Engineer: Our target is a pyridoxamine 5'-phosphate oxidase N-terminal domain-containing protein from Candidatus Schekmanbacteria.

Its sequence is: MAKISAPKVTGGLKKAMEASGVRLKENLTSEKVEQAIIEYLDENNVLHLATVSKDSEPRATPIEYRNKGLTIYLFSEGGIKIINIKNNPKVSVSIASPYNRHKDYFGSRGLQIWGKAHVYTKKENPDVFRECLSVMQINENMLPSDFLFKVIKIEPDRGKYMDARKGFWSVTWVK

The starting 78-residue minibinder is: MEELLRKIERFFRKFGSGDDPFAFQIASYYLRRLTGEKVFGPFSDSDDYYSDYSDYSDISLEELVEEFLDFLDDYLSR

The two are predicted to dock like this:
């Protein structure tokens, strides 16, 4: 079972939440938090992938994704993000929703996930490559025959989720 | 040529109404291969589409066009 934690909210922030009608969920279970994160992933289509080069240069890449549960799947031709992952599989992703703080200060929503990325191709990893394409609903038979496309599969280790209006305030999930 | 252009036009009309970002990535690959132009994804960056030459294998232009037509037919038949 994943470990769940959230900070206690006290003082002025607690008063502001109460005045604004924010009711944080009590007794968070791993199942409730995972479901909320999955619903947020399902509502979005772009994440920002963080990778790091051998020389410690960070790279933030916006990219479209699909998820199966908390596992994230990316489809790629290549590029520096692939080089970075092959040198260091530790990655993180983030998603944030735009909000208007003048209309609702507590309307912000966002997600961070830390995990490990694996790069798969038809040539080197035919079975897992096919499985990943199935999750992404990509017909393998319609891929160009002359080029090795890559799938990036991100296995989550931990995450942080914010959705105050749904009762989640800086909630930490650890696999 | 005229058949390919018509199918490309139909692809983009249908693509705009669907939720299939990966079909766009595949179509943009074919367009880059056939035209030599840079990839035009929603977040285009040549560093994100850079590939090792070892990712490619030999194919004739005629075969590449036929594969693109097959891909377009498959997409348009959904």

What is the site like?

Analyst: It spans strands, loops and helices. The target offers nonpolar surface at F75, M136, I138, P144 and F147, acids at E77 and D146, and bases at R59, K81 and K150. The binder meets it mainly with helix 2, a long loop and helix 3. All structures and outcomes here come from computation, not measurement. Residues are the binder's unless I assign them to the target.

Engineer: Is D19F, D20G and Y29M an upgrade over the start?

Analyst: No, it's a large predicted downgrade. Y29 lies against target P144, F147 and F149 and hydrogen-bonds to target D146. D19's backbone bonds to target R66, which D20 grazes. Methionine lacks tyrosine's ring and hydroxyl, which may matter, but the mutant has no reliable pose to inspect.

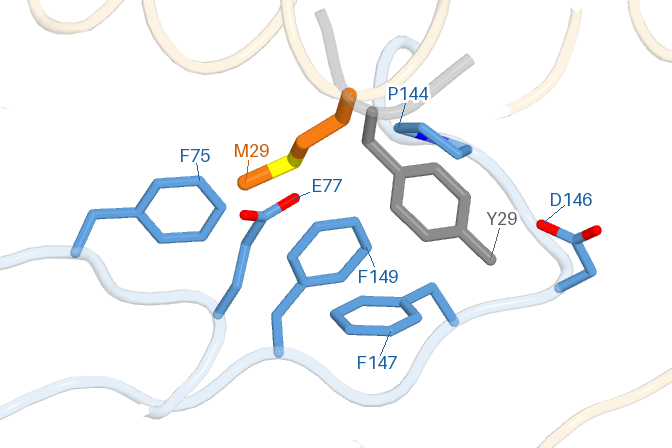
Y29M near target P144, D146 and F147, with the old side chain gray, the new one orange and target residues blue. Here and below, any dashes link polar atoms that lie close in one sampled model; only those that persist from model to model count as bonds in the text.

Engineer: True or false: Y50L, I59V and D74Y make a weaker binder.

Analyst: False, it is predicted to be stronger and becomes the running best. D74 touches target M142; Y74 also packs against and hydrogen-bonds to target N139, so a ring may suit this patch. V59 stays against target D146, joined by S57 and L64. Positions 47 and 50 lose backbone bonds, and no mutation earns sole credit.

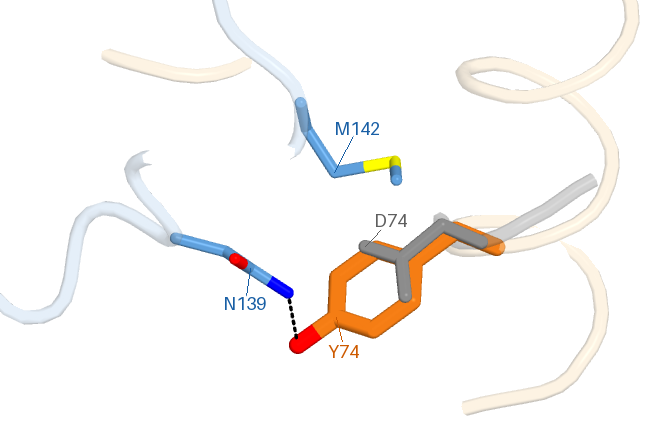
D74Y beside target N139 and M142.

Engineer: Is the D45S, Y56F, E67L and Y74N mutant a poorer binder than the running best?

Analyst: Yes, far poorer in the prediction, with no dependable pose. It removes D45's charge opposite target R59, E67's hydrogen-bonding group at target S145 and Y74's ring on target M142. F56 retains the ring Y56 rests on target F147. Their effects can't be separated.

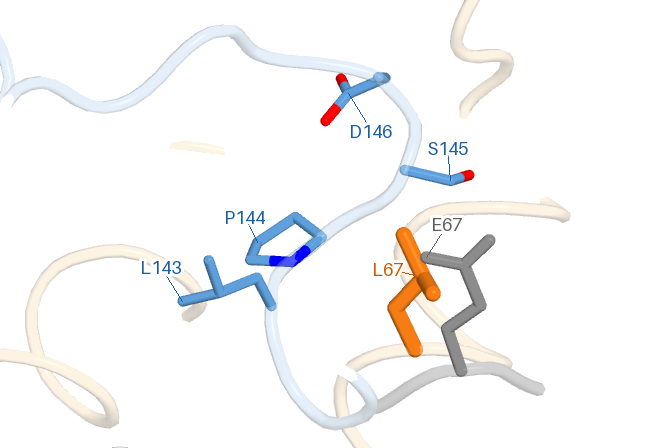
E67L, laid onto the earlier design's pose, near target P144, S145 and D146.

Engineer: Do Y30F, L34I, S44Y and D47E cost us any binding?

Analyst: No, predicted binding improves, and all four carry forward. E47 keeps D47's salt bridge to target R59 and packing against target I80, and restores a backbone hydrogen bond to the latter. Its extra reach may let both interactions coexist, though it isn't tested alone. F30 still touches target P144; positions 34 and 44 have no lasting contact.

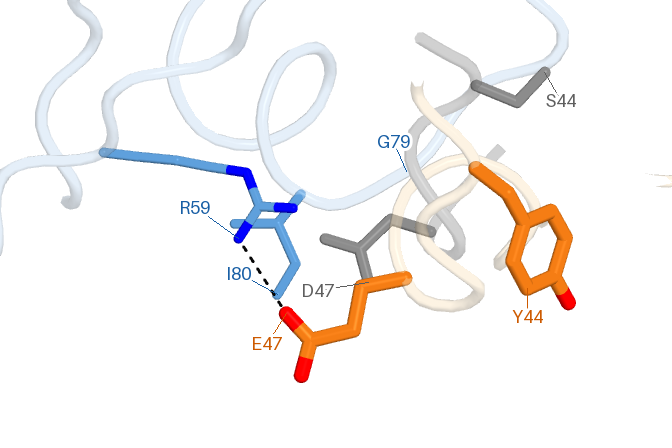
D47E and S44Y, with target R59, G79 and I80.

Engineer: Is D48N, Y56K and E67D an upgrade?

Analyst: No, a steep computed downgrade. Neutral N48 loses D48's salt bridges to target R59 and K81. K56 gives up the packing on target F147, and the shorter D67 only grazes target S145, where E67 hydrogen-bonds. S51 and D55 also slip off target F147, suggesting a wider loosening of the loop.

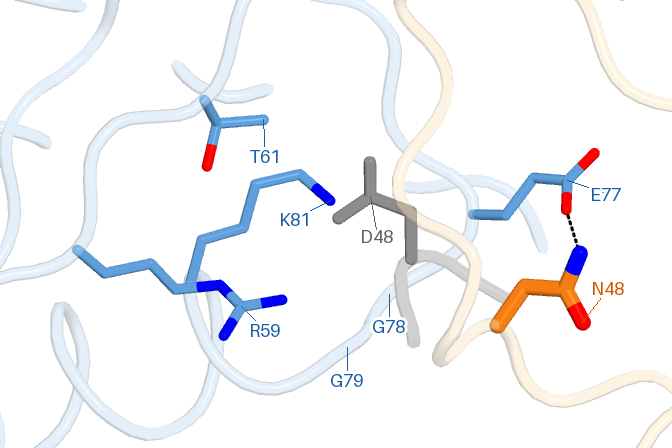
D48N near target R59, E77 and K81.

Engineer: True or false: F22L, Q25R, L64N and E67Q weaken binding.

Analyst: True, it is predicted to be much weaker, and the mutant can't be placed with confidence. F22 nestles among target Y65, R66, F75, M136 and I138, while Q25 bonds to target F75's backbone. Leucine may underfill that space and arginine may crowd it. L64's packing on target D146 and E67's bonds to target S145 are also at risk.

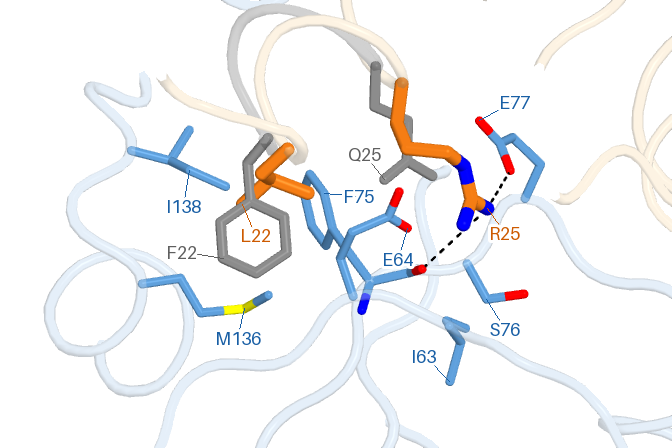
F22L and Q25R near target F75, M136 and I138.

Engineer: Is the R6E, I8A and S28N mutant a poorer binder?

Analyst: No, it is modelled as about equivalent, so the running best stays. None of these positions steadily touches the target before or after. Y74's hydrogen bond to target N139, which comes and goes between models, appears without evident benefit.

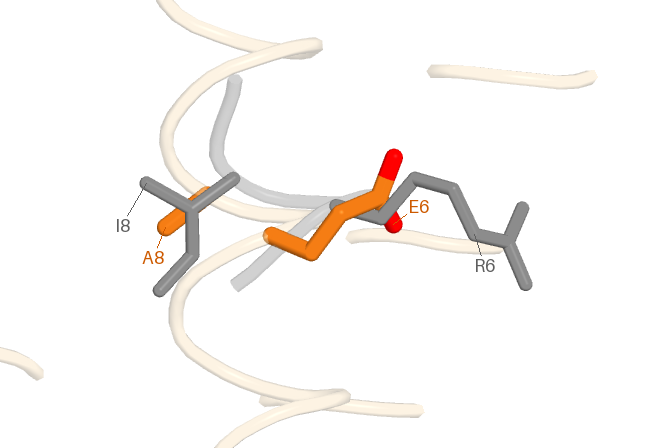
R6E and I8A, with no target residue close enough to draw.

Engineer: Do R32Y, R33E and E47D cost us anything?

Analyst: Yes, much predicted binding is lost, and no trustworthy pose remains. R32 and R33 form salt bridges with target E77 and D146, respectively. Tyrosine removes a charge and glutamate reverses one, plausibly causing repulsion. D47 also shortens the acid that reaches target R59.

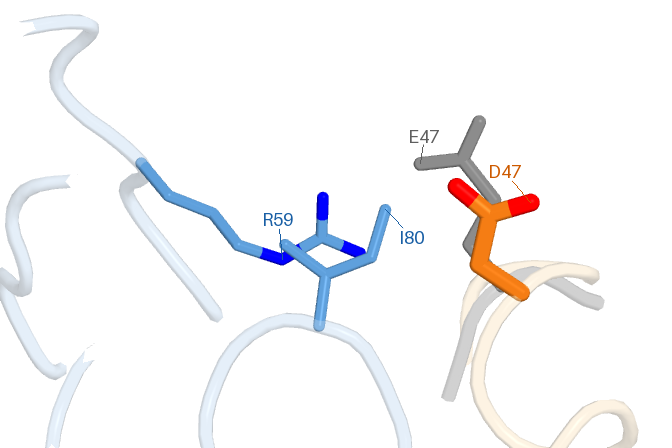
E47D beside target R59 and I80.

Engineer: Is F22L, R32L, E47D and E67D an upgrade?

Analyst: No, it's a major predicted downgrade, with an uncertain pose. It removes F22's ring from beside target F75 and R32's charge from beside target E77, and shortens the acids reaching target R59 and S145. Even conservative swaps change shape and reach, though the blame here can't be divided.

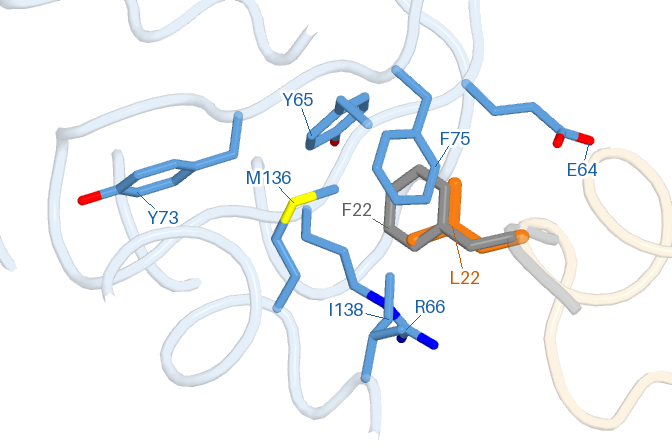
F22L among target Y65, F75, M136 and I138.

Engineer: True or false: L50Y, V59L and Y74Q weaken binding.

Analyst: True, modelled binding is far weaker. In the running best, L50 has a backbone bond to target G79; Y50 merely packs there. Q74 keeps target M142 but trades target N139 for a bond to target N141's backbone. L59 still touches target D146, yet Y29 and L64 stop packing there, hinting at a shifted fit.

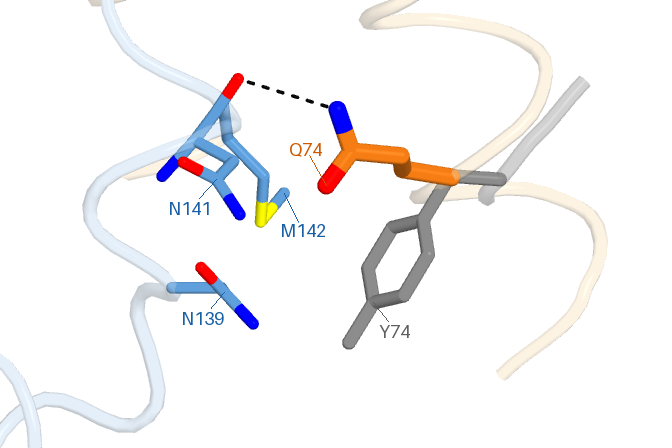
Y74Q with target N139, N141 and M142.

Engineer: Is the D19Q, Y29V and D48Q mutant a poorer binder?

Analyst: Yes, it is expected to be much poorer. V29 still meets target P144, F147 and F149 but loses tyrosine's packing and hydrogen bond with target D146. Q48 loses the bridges to target R59 and K81. Those losses seem likelier causes than Q19 leaving target R66, which D19 only brushes.

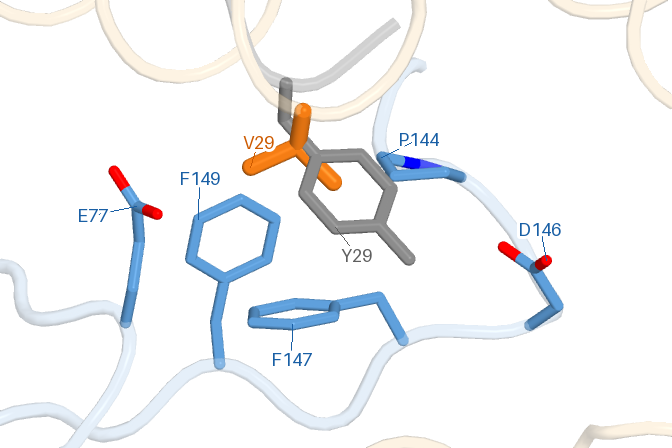
Y29V near target P144, D146, F147 and F149.

Engineer: Do F43H, D48E and D55E cost us binding?

Analyst: Yes, predicted binding falls. H43 leaves F43's patch on target V46 and P62, though Y44 moves in. E55 keeps the bridge to target K150 but loses the backbone bond to target L148. E48 still pairs with target R59 and K81. Keeping the charges may explain why this drop is milder.

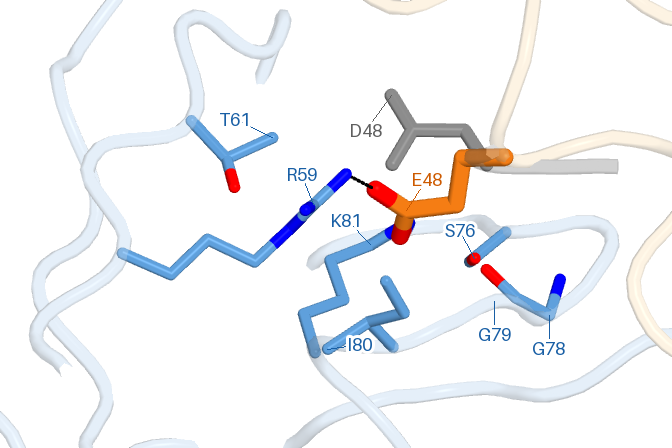
D48E near target R59, I80 and K81.

Engineer: Is D48S, Y56R and F71H an upgrade?

Analyst: No, a large computed downgrade. S48 loses target R59 and K81, like the other neutral replacements. R56 only skims target F147, where tyrosine packs, and F43 leaves target V46 and P62. Position 71 grazes target M142 either way, so the loop is the likelier source of trouble.

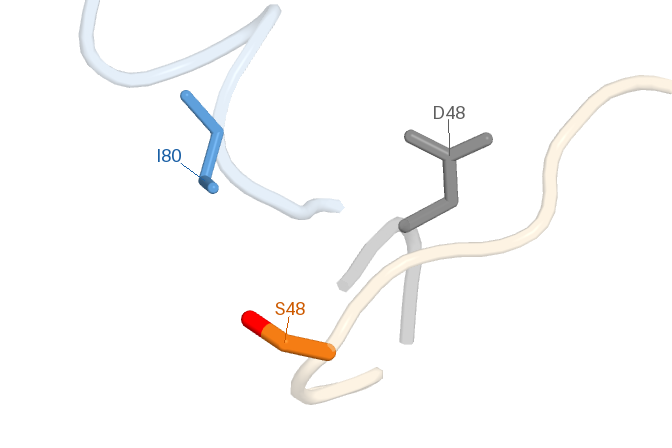
D48S near target I80, with the old binder laid onto the new pose.

Engineer: True or false: F30Y, E47D, L50D and V59I make a weaker binder.

Analyst: True, it is predicted to be weaker. D47 loses E47's hold on target R59 and I80, and D50 loses the backbone bond to target G79. Y30 and I59 keep their partners, target P144 and D146. Aspartate at 47 does reach target R59 in an earlier design, so its surroundings probably matter too.

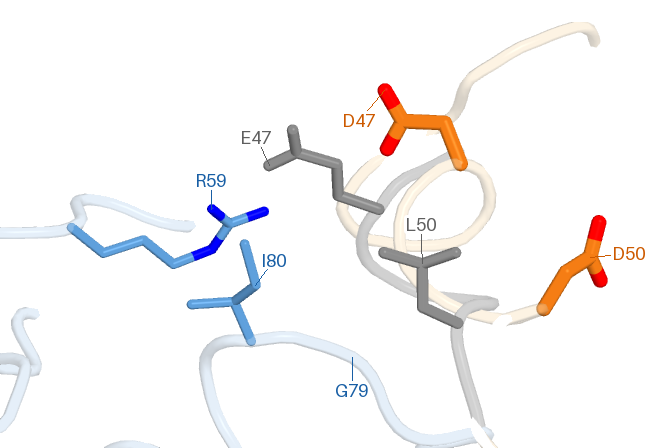
E47D and L50D with target R59, G79 and I80.

Engineer: Is the E47M, D55N and Y75F mutant a poorer binder?

Analyst: Yes, far poorer by prediction. M47 lets go of target R59 and I80. N55 still touches target F147 but loses the bridge to target K150 and the backbone bond to target L148. Both changes suggest these basic patches favor acids. F75 loses only a faint touch on target Q137.

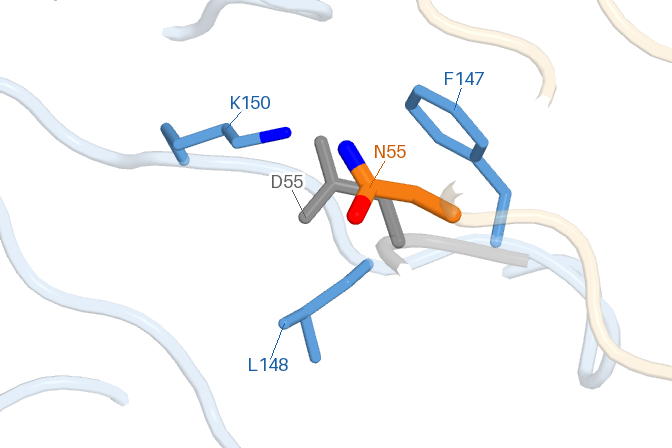
D55N beside target F147, L148 and K150.

Engineer: Do I8A, E37V and F40Y cost us anything?

Analyst: No, the mutant gains predicted binding and becomes the running best. None of these positions has a stable target contact before or after, so contacts don't explain the gain.

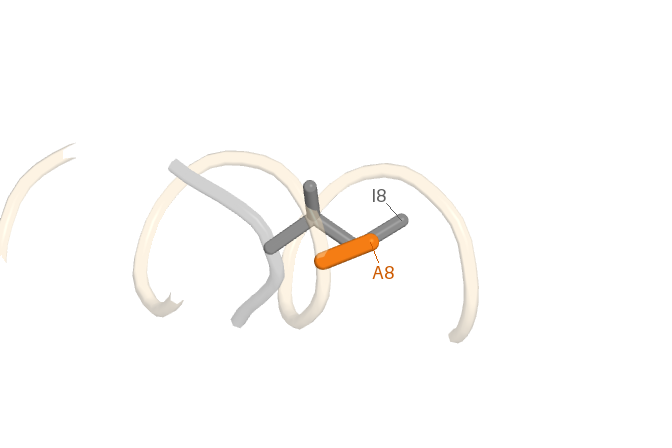
I8A, with no target residue near enough to show.

Engineer: Is F30Y, R33K, F43G and S57G an upgrade?

Analyst: No, a sharp predicted downgrade. K33 stays positive but loses R33's bridge to target D146, perhaps for lack of reach. G43 swaps packing on target V46 and P62 for a backbone bond to the latter. G57 keeps its backbone bond to target D146 without the packing, while Y30 stays on target P144. The glycines may also slacken the loop.

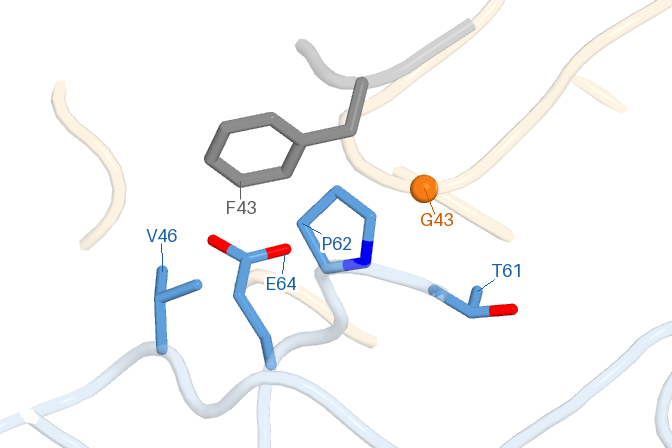
F43G near target V46 and P62.

Engineer: True or false: E47D, S51Y, S57G and Y74D weaken binding.

Analyst: True, computed binding is much weaker. D47 loses target R59 and I80, and the bulkier Y51 loses serine's contact with target F147. G57 retains only its backbone bond to target D146, and D74 keeps target M142 but not N139. These scattered losses may add up.

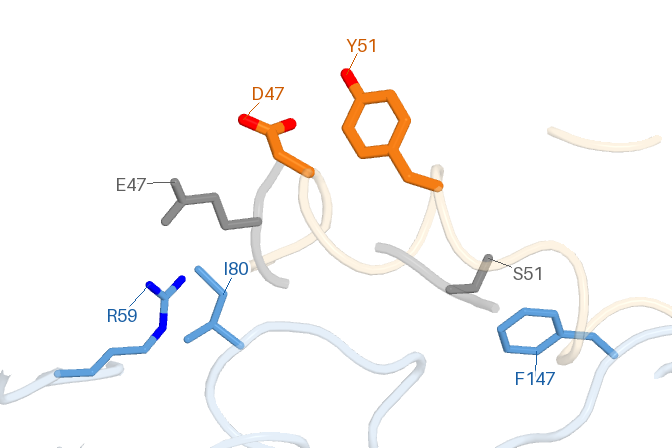
E47D and S51Y with target R59, I80 and F147.

Engineer: Which design is best overall?

Analyst: The one carrying I8A, Y30F, L34I, E37V, F40Y, S44Y, D47E, Y50L, I59V and D74Y. It is predicted to bind far better than the start, with a confidently modelled interface.

Its sequence is: MEELLRKAERFFRKFGSGDDPFAFQIASYFLRRITGVKVYGPFYDSEDYLSDYSDYSDVSLEELVEEFLDFLDYYLSR

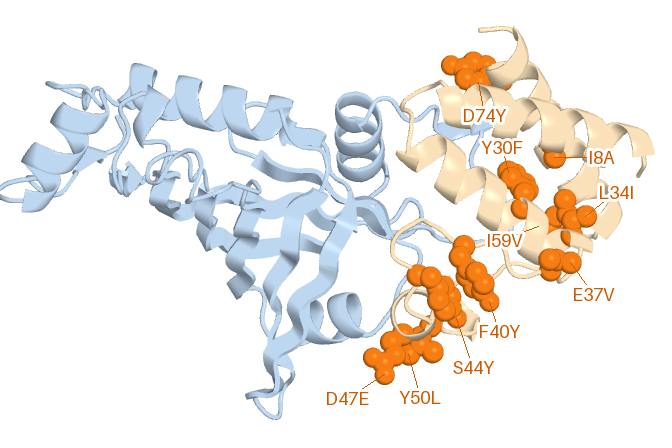
The final complex, with the target pale blue, the binder pale orange and side chains that differ from the start as orange spheres.

Engineer: What does this target want from a binder?

Analyst: The mutations come in groups, so individual preferences are inferences. On helix 2, the predictions favor aromatic F22 and Y29 against the target's nonpolar surface, Q25 bonding to its backbone, and arginines at 32 and 33 facing target E77 and D146.

In the loop, they favor acids at 47, 48 and 55 for target R59, K81 and K150, preferably glutamate at 47, with rings at 43 and 56 and intact backbone bonds to target G79, I80, D146 and L148. On helix 3, they favor E67 bonding to target S145 and tyrosine at 74 over target N139 and M142.

They disfavor neutralizing or reversing those charges, replacing those rings with smaller or charged side chains, and putting glycine where the loop packs against the target.